# Nanobody substitutions against an NTF2 domain-containing protein

Target, an NTF2 domain-containing protein from Pentapetalae: MDPDAVAKAFVEHYYSTFDANRSGLANLYRESSMMTFEGQKGSQGIVAKLTSLPFQQCKHSITTVDCQPTGPAGGMLVFVSGNLQLVGEQRALKFSQTFHLMSTLQGDVYVLNDIYRLNHA

Starting nanobody, numbered sequentially along the chain: QVQLQESGGGLVQPGGSLRLSCAASGSIFDIKAFGWYRQVPGKERELVATIIGEVLKIFADSARGRFTISRGNAKNTVYLQMNNLKPEDTAVYYCWSREGDGGGEQTWGQGTQVTVSS

The two are predicted to dock like this:
Amino acid sequence: MDPDAVAKAFVEHYYSTFDANRSGLANLYRESSMMTFEGQKGSQGIVAKLTSLPFQQCKHSITTVDCQPTGPAGGMLVFVSGNLQLVGEQRALKFSQTFHLMSTLQGDVYVLNDIYRLNHA
Amino acid sequence: QVQLQESGGGLVQPGGSLRLSCAASGSIFDIKAFGWYRQVPGKERELVATIIGEVLKIFADSARGRFTISRGNAKNTVYLQMNNLKPEDTAVYYCWSREGDGGGEQTWGQGTQVTVSS
Repeated sequence: MDPDAVAKAFVEHYYSTFDANRSGLANLYRESSMMTFEGQKGSQGIVAKLTSLPFQQCKHSITTVDCQPTGPAGGMLVFVSGNLQLVGEQRALKFSQTFHLMSTLQGDVYVLNDIYRLNHA
Repeated sequence: QVQLQESGGGLVQPGGSLRLSCAASGSIFDIKAFGWYRQVPGKERELVATIIGEVLKIFADSARGRFTISRGNAKNTVYLQMNNLKPEDTAVYYCWSREGDGGGEQTWGQGTQVTVSS
């Protein structure tokens, strides 16, 4: 499995789904998943949290994607940076997001850890 | 314009297996993702499995461990192997595809009936 190919496919799928219909991200998260969004940590209702965000219409534009395998068990760290454009705003916000992706024995992938930051400085 | 045609549905006994196939045709540019959804009458259509590119797979909890998803060698066909089928797997199964990156064009098939019954 090519880590760069997996990371690229994941990032394309994640943000296209986020920007089009965030509820479609539900199957990427499990009860064991944890998300920190702008410093607020949580492990329950991650998709509900995402859908409650005041991003009515938005577009993520990806600038960088880096990935590293986390060991022989098939985990991957994926770091993403780019810009978030909200409809009605003149300036894009800079964002970064770190995913820890895990592979299952059944060959599917889910997000175990997720850290999202809007970089205001 | 992409068109999707499912096949492989039918009647099977509990514990049995079926392999669903979906072939894409028409004006195909670059199908980036395929998926299988299912719908029981009176309920919303639900995800079963998705494959993005050839490597990234996502399963619903109900499918994990029993179903597998793959793309054919020509990359315009997707398969769902369903093992250890149960009566609750009875549904119409729909093929889905997305062309291109981001909010690319999505296409649905017409559906194929899977019935798990003695």

All structures and binding effects here, however plausible, are computed predictions rather than measurements.

## CDR3 and the neighboring loops

The first variant combines K57Y in the binder's CDR2 with R98A in CDR3. K57 lies against target D108 and forms a backbone-to-backbone hydrogen bond with target V109, while R98 grazes target H13 and S16. Versus the parent (the best design so far, here the start), this variant is probably the weaker binder. It has no reliable pose, and either substitution could be responsible.

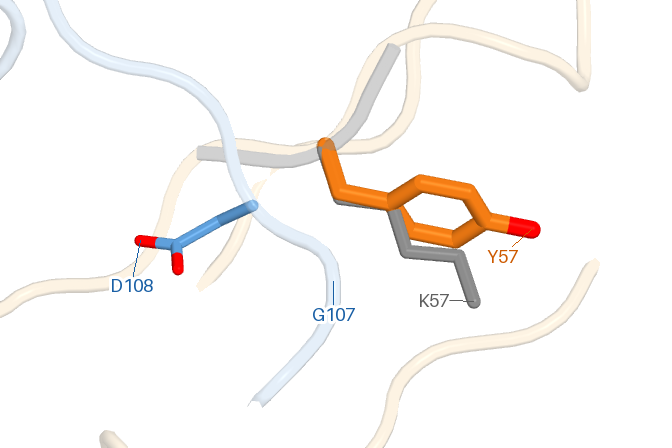
K57Y on the parent's pose near target G107 and D108, with the old side chain gray, the new one orange and target residues blue. Each close-up shows one of several predicted models, with close polar atoms joined by dashes; the text follows the consensus of the predictions, so the two can differ.

D101G and G102Q both change CDR3, where D101 sits near the like-charged target E12 and G102 brushes target S16. The predicted consequence is much better binding. Neither new residue makes a steady contact, but binder K32 now meets target E12, and binder R98 gains a salt bridge to E12 and a hydrogen bond to H13. Relief of charge repulsion is a plausible cause, though the substitutions are not tested separately. Both are carried forward.

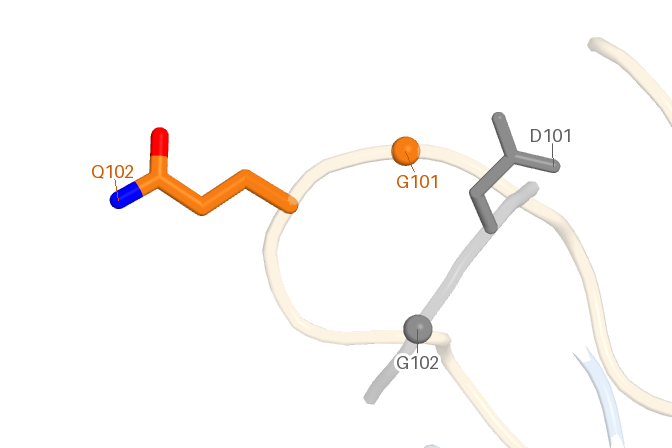
D101G and G102Q, with the old binder laid onto the new pose and no target residue close enough to draw.

D30S in CDR1 and Q102L in CDR3 replace binder residues that have no stable hold on the target. The pair is classed as strongly affinity-reducing in the prediction. No dependable pose emerges, and the parent's contacts do not explain why.

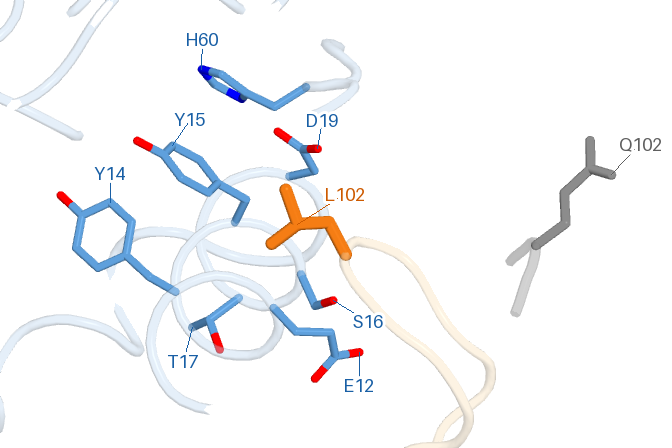
Q102L on the parent's pose, near target E12, Y15, S16 and H60.

F59I is paired with R98L. Binder F59 rests on target D108 and hydrogen-bonds to it through the backbone, while R98 engages target E12, H13 and S16. Bearing these substitutions, the binder is expected to bind far less strongly, and its placement becomes uncertain. Leucine cannot supply arginine's salt bridge or side-chain hydrogen bond, although F59I may also contribute.

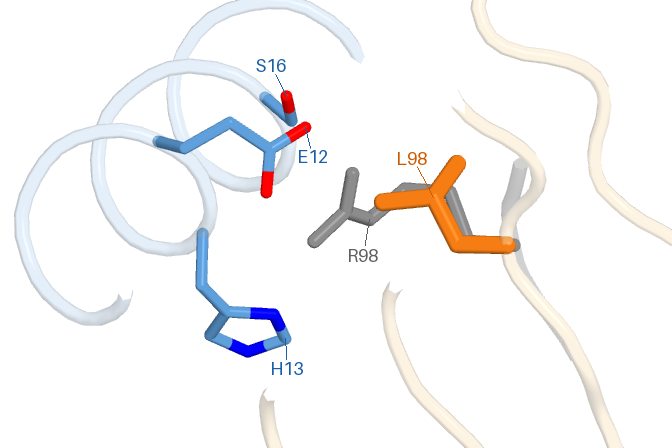
R98L on the parent's pose, beside target E12, H13 and S16.

## CDR2 and the surface around target F10 and V109

F59Y adds a hydroxyl to the binder ring that lies on target D108. Judged against the parent, it confers essentially no change in predicted binding. Tyrosine keeps both the packing and the backbone hydrogen bond, suggesting that the hydroxyl adds little. The parent keeps F59.

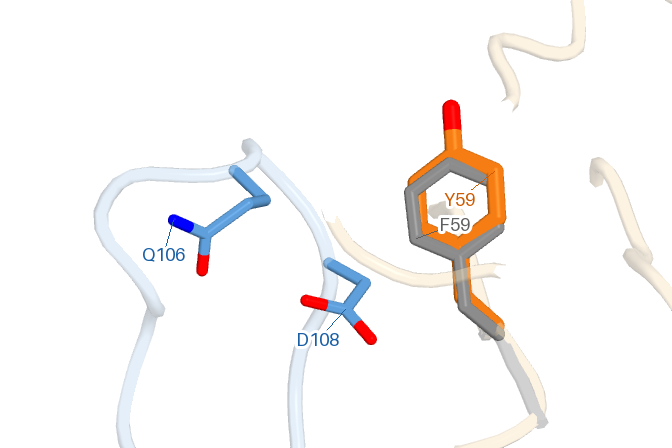
F59Y beside target Q106 and D108.

I52S and L56W alter two hydrophobic CDR2 residues. I52 contacts target A9 and H13, and L56 contacts target A9, F10 and V109. Versus the parent, this variant is probably a much weaker binder, and it cannot be placed with confidence. Serine may leave a gap against the helix, tryptophan may be too bulky, or both.

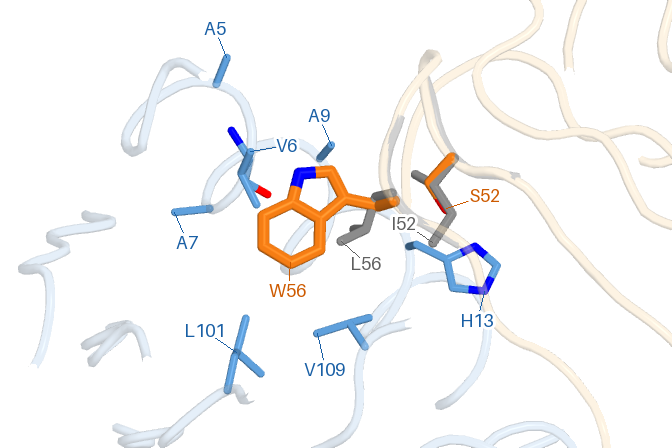
L56W and I52S on the parent's pose, near target V6, A9, H13 and V109.

I52F and R98Y put aromatic rings at two binder positions that touch target H13, with R98 also bridging to target E12. Here, computed binding worsens sharply, and no convincing pose is found. Crowding at 52 and loss of the charge at 98 are both possible causes.

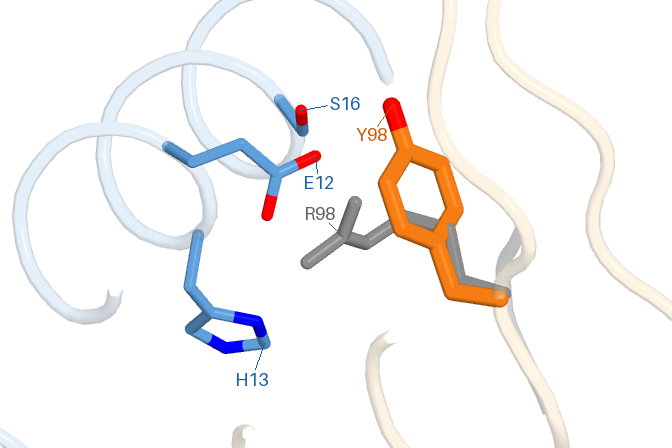
R98Y on the parent's pose, beside target E12, H13 and S16.

I58F enlarges a CDR2 side chain that touches target N27 and L28. The prediction classes it as affinity-enhancing. The ring keeps those contacts and also reaches target F10, V109 and Y110, apparently filling a hydrophobic site that isoleucine only borders. The pose shifts: binder A33 meets target H13, L47 meets G24, and T50 hydrogen-bonds to N27, while binder K32 leaves target E12 and the hold on target D108 loosens. I58F joins the parent.

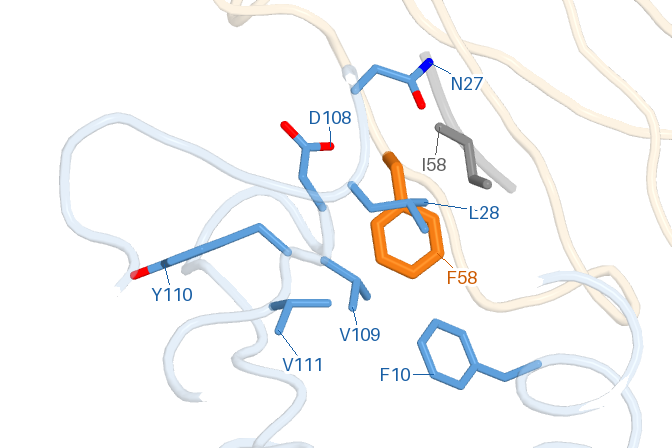
I58F among target F10, N27, L28, V109 and Y110.

K57L changes the binder residue whose backbone pairs with target V109. Bearing it, the binder is predicted to bind far less strongly and has no trustworthy pose. Leucine could make the same backbone bond, so that contact does not explain the loss. Lysine's charge near target D108 may matter, which would also fit the earlier variant containing K57Y.

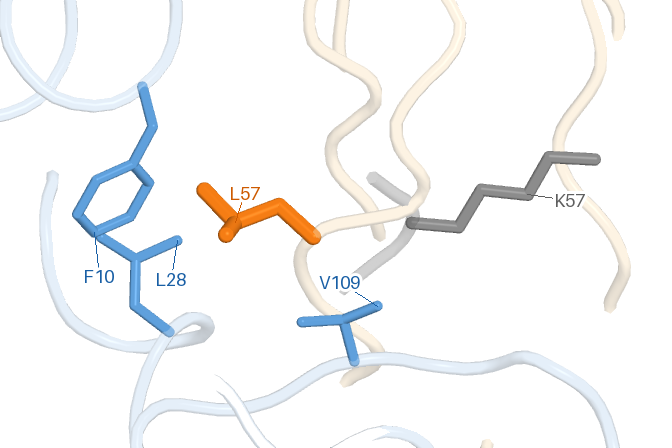
K57L on the parent's pose, near target F10, L28 and V109.

V55E puts a charge where binder V55 touches target M1 and V6. Judged against the parent, it confers greatly diminished binding in the model. Glutamate retains M1 but loses V6, and the pose moves, separating binder A33 from target H13 and binder R98 from target T17. A carboxylate probably suits this nonpolar spot poorly.

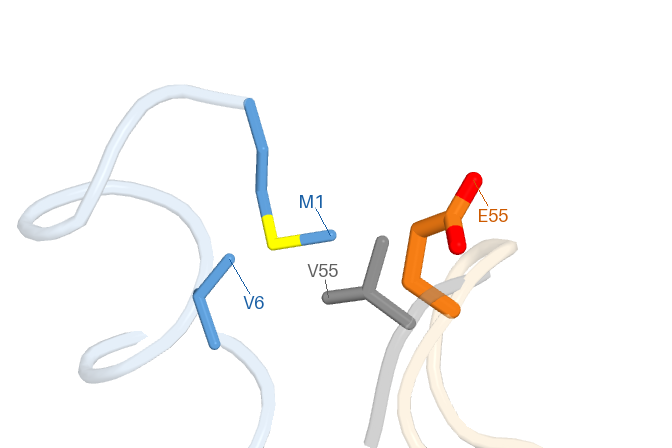
V55E beside target M1 and V6.

F58V shrinks the binder side chain that spans target F10, N27, L28, V109 and Y110. Versus the parent, this variant is probably a far weaker binder. Valine reaches only N27 and L28, as isoleucine does. The pose shifts, restoring the earlier D108 contacts but losing those gained by binder A33, L47 and T50. This supports the idea that the site needs the ring's reach.

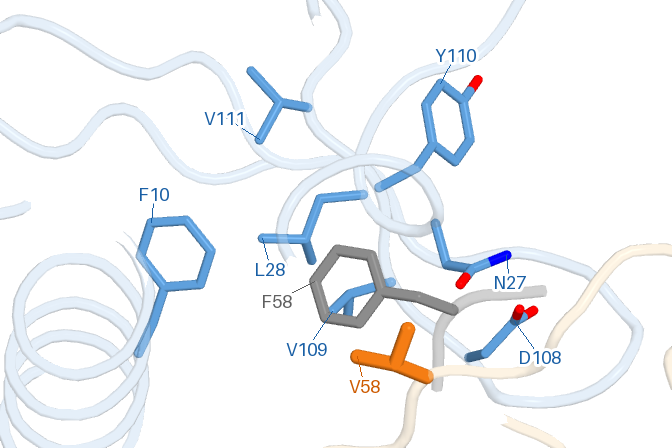
F58V among target F10, N27, L28, V109 and Y110.

L56F enlarges the binder leucine now resting on target V6, F10 and V109. The predicted consequence is much worse binding. The ring keeps these partners and adds target M76 and L101, but binder A33 loses target H13 and binder R98 no longer packs on target T17. Extra bulk may disturb the fit along the helix, as it might with L56W, so more contact need not mean a better interface.

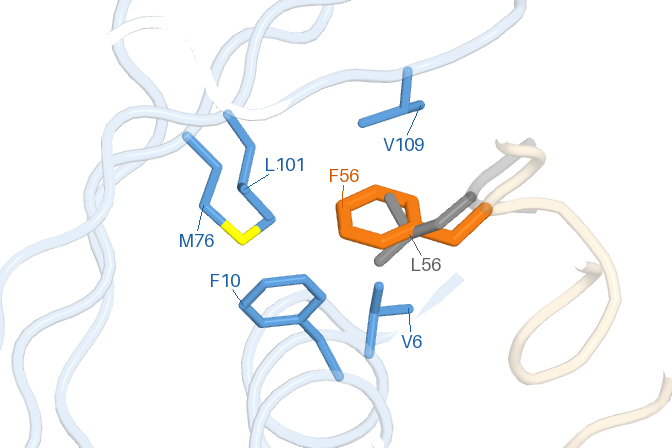
L56F among target V6, F10, M76, L101 and V109.

V55I comes with F59N. Binder V55 touches target M1 and V6, and F59 lies on target D108. The pair is classed as strongly affinity-reducing in the prediction. I55 keeps valine's partners and N59 hydrogen-bonds to D108, but binder R98 loses target H13 and binder L47 loses target G24. Losing the ring at 59 would fit the F59Y and F59I variants, though V55I cannot be excluded.

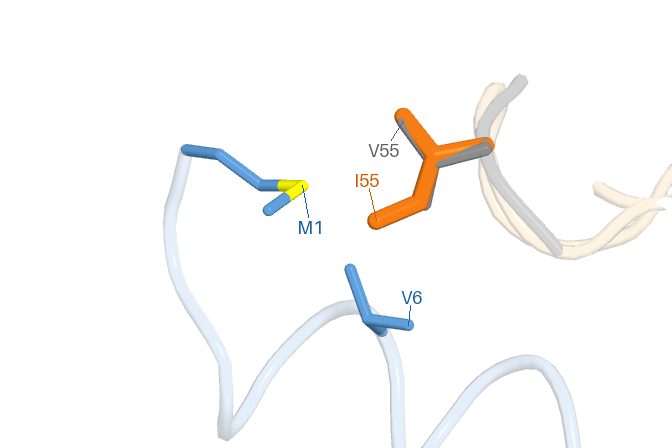
V55I beside target M1 and V6.

## The loops along the target helix and the F10 site

K32L in CDR1 is combined with Q102L in CDR3. Binder K32 only skims target A9 and E12, while Q102 now lies against target S61 and I62 and hydrogen-bonds to the I62 backbone. Bearing both leucines, the binder is predicted to bind more strongly. L32 settles on target A9, E12 and H13, and L102 gives up the hydrogen bond but adds target Y15. Better nonpolar packing is the likely reason, though neither substitution can take sole credit: Q102L also occurs in the poorly scoring D30S variant, on a different parent. Both leucines are carried forward.

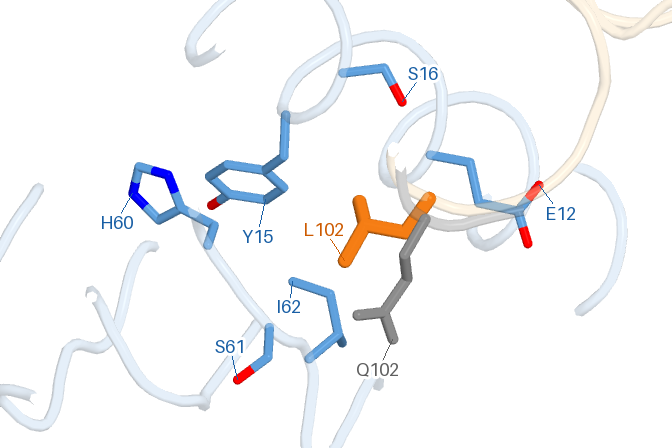
Q102L near target Y15, S16, H60, S61 and I62.

G104S adds a small side chain at a CDR3 position that just brushes target S16. Judged against the parent, it leaves predicted binding about the same. Serine's contact is equally marginal, suggesting a peripheral position, and glycine stays.

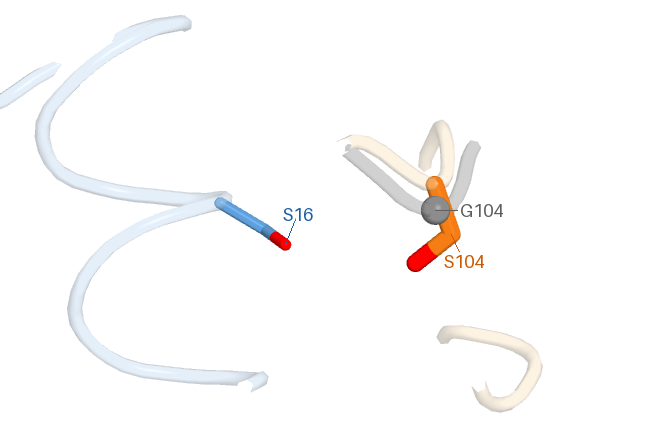
G104S beside target S16.

F58Y adds a hydroxyl to the binder ring set among target F10, N27, L28, V109 and Y110. Versus the parent, this variant is probably a much weaker binder, with no reliable pose. The site may have neither room nor a polar partner for the hydroxyl.

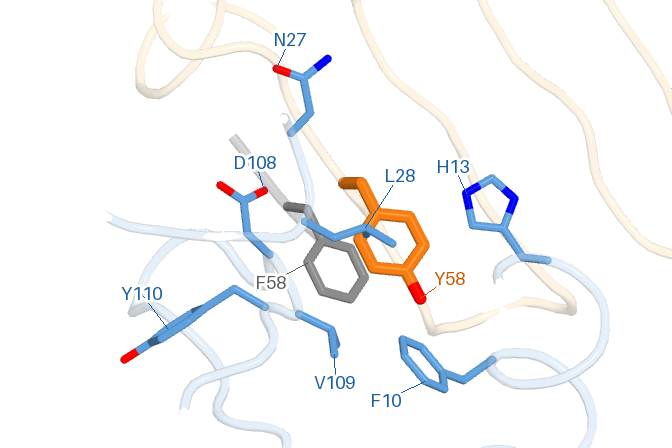
F58Y on the parent's pose, among target F10, N27, L28, V109 and Y110.

## The interface as a whole

The best design carries K32L, I58F, D101G and G102L (by way of glutamine). It has a confidently modelled interface and is predicted to bind far better than the start.

Final nanobody: QVQLQESGGGLVQPGGSLRLSCAASGSIFDILAFGWYRQVPGKERELVATIIGEVLKFFADSARGRFTISRGNAKNTVYLQMNNLKPEDTAVYYCWSREGGLGGEQTWGQGTQVTVSS

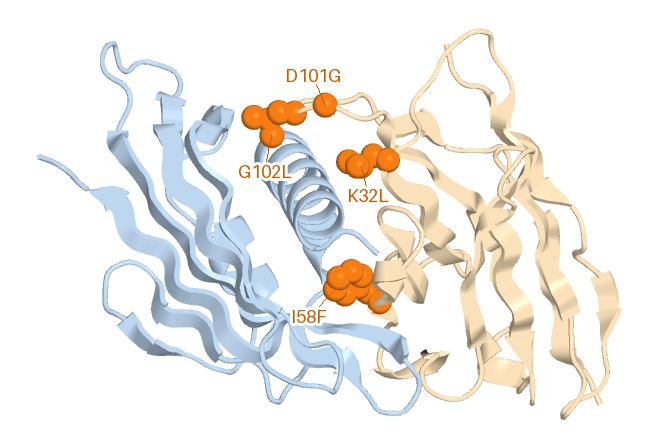
The final complex, with the target pale blue, the binder pale orange and side chains that differ from the start as orange spheres.

The predictions favor a closely fitted hydrophobic CDR2 against target V6, A9, F10, L28, V109 and Y110. The clearest preference is phenylalanine at binder position 58, over both smaller aliphatic residues and tyrosine. Around it, they favor keeping valine at 55, leucine at 56 and lysine at 57, whose backbone pairs with target V109. Position 59 accepts phenylalanine or tyrosine against target D108. Charge at 55, extra bulk at 56 and leucine at 57 are best avoided.

Along the target helix from A9 to T17, the evidence comes mostly from paired substitutions. It favors retaining binder I52 and R98, with the arginine hydrogen-bonding to target H13 and T17 in the final model. It also favors leucines together at binder positions 32 and 102, and glycine rather than an acidic residue at 101, where the final binder's backbone hydrogen-bonds to target E12.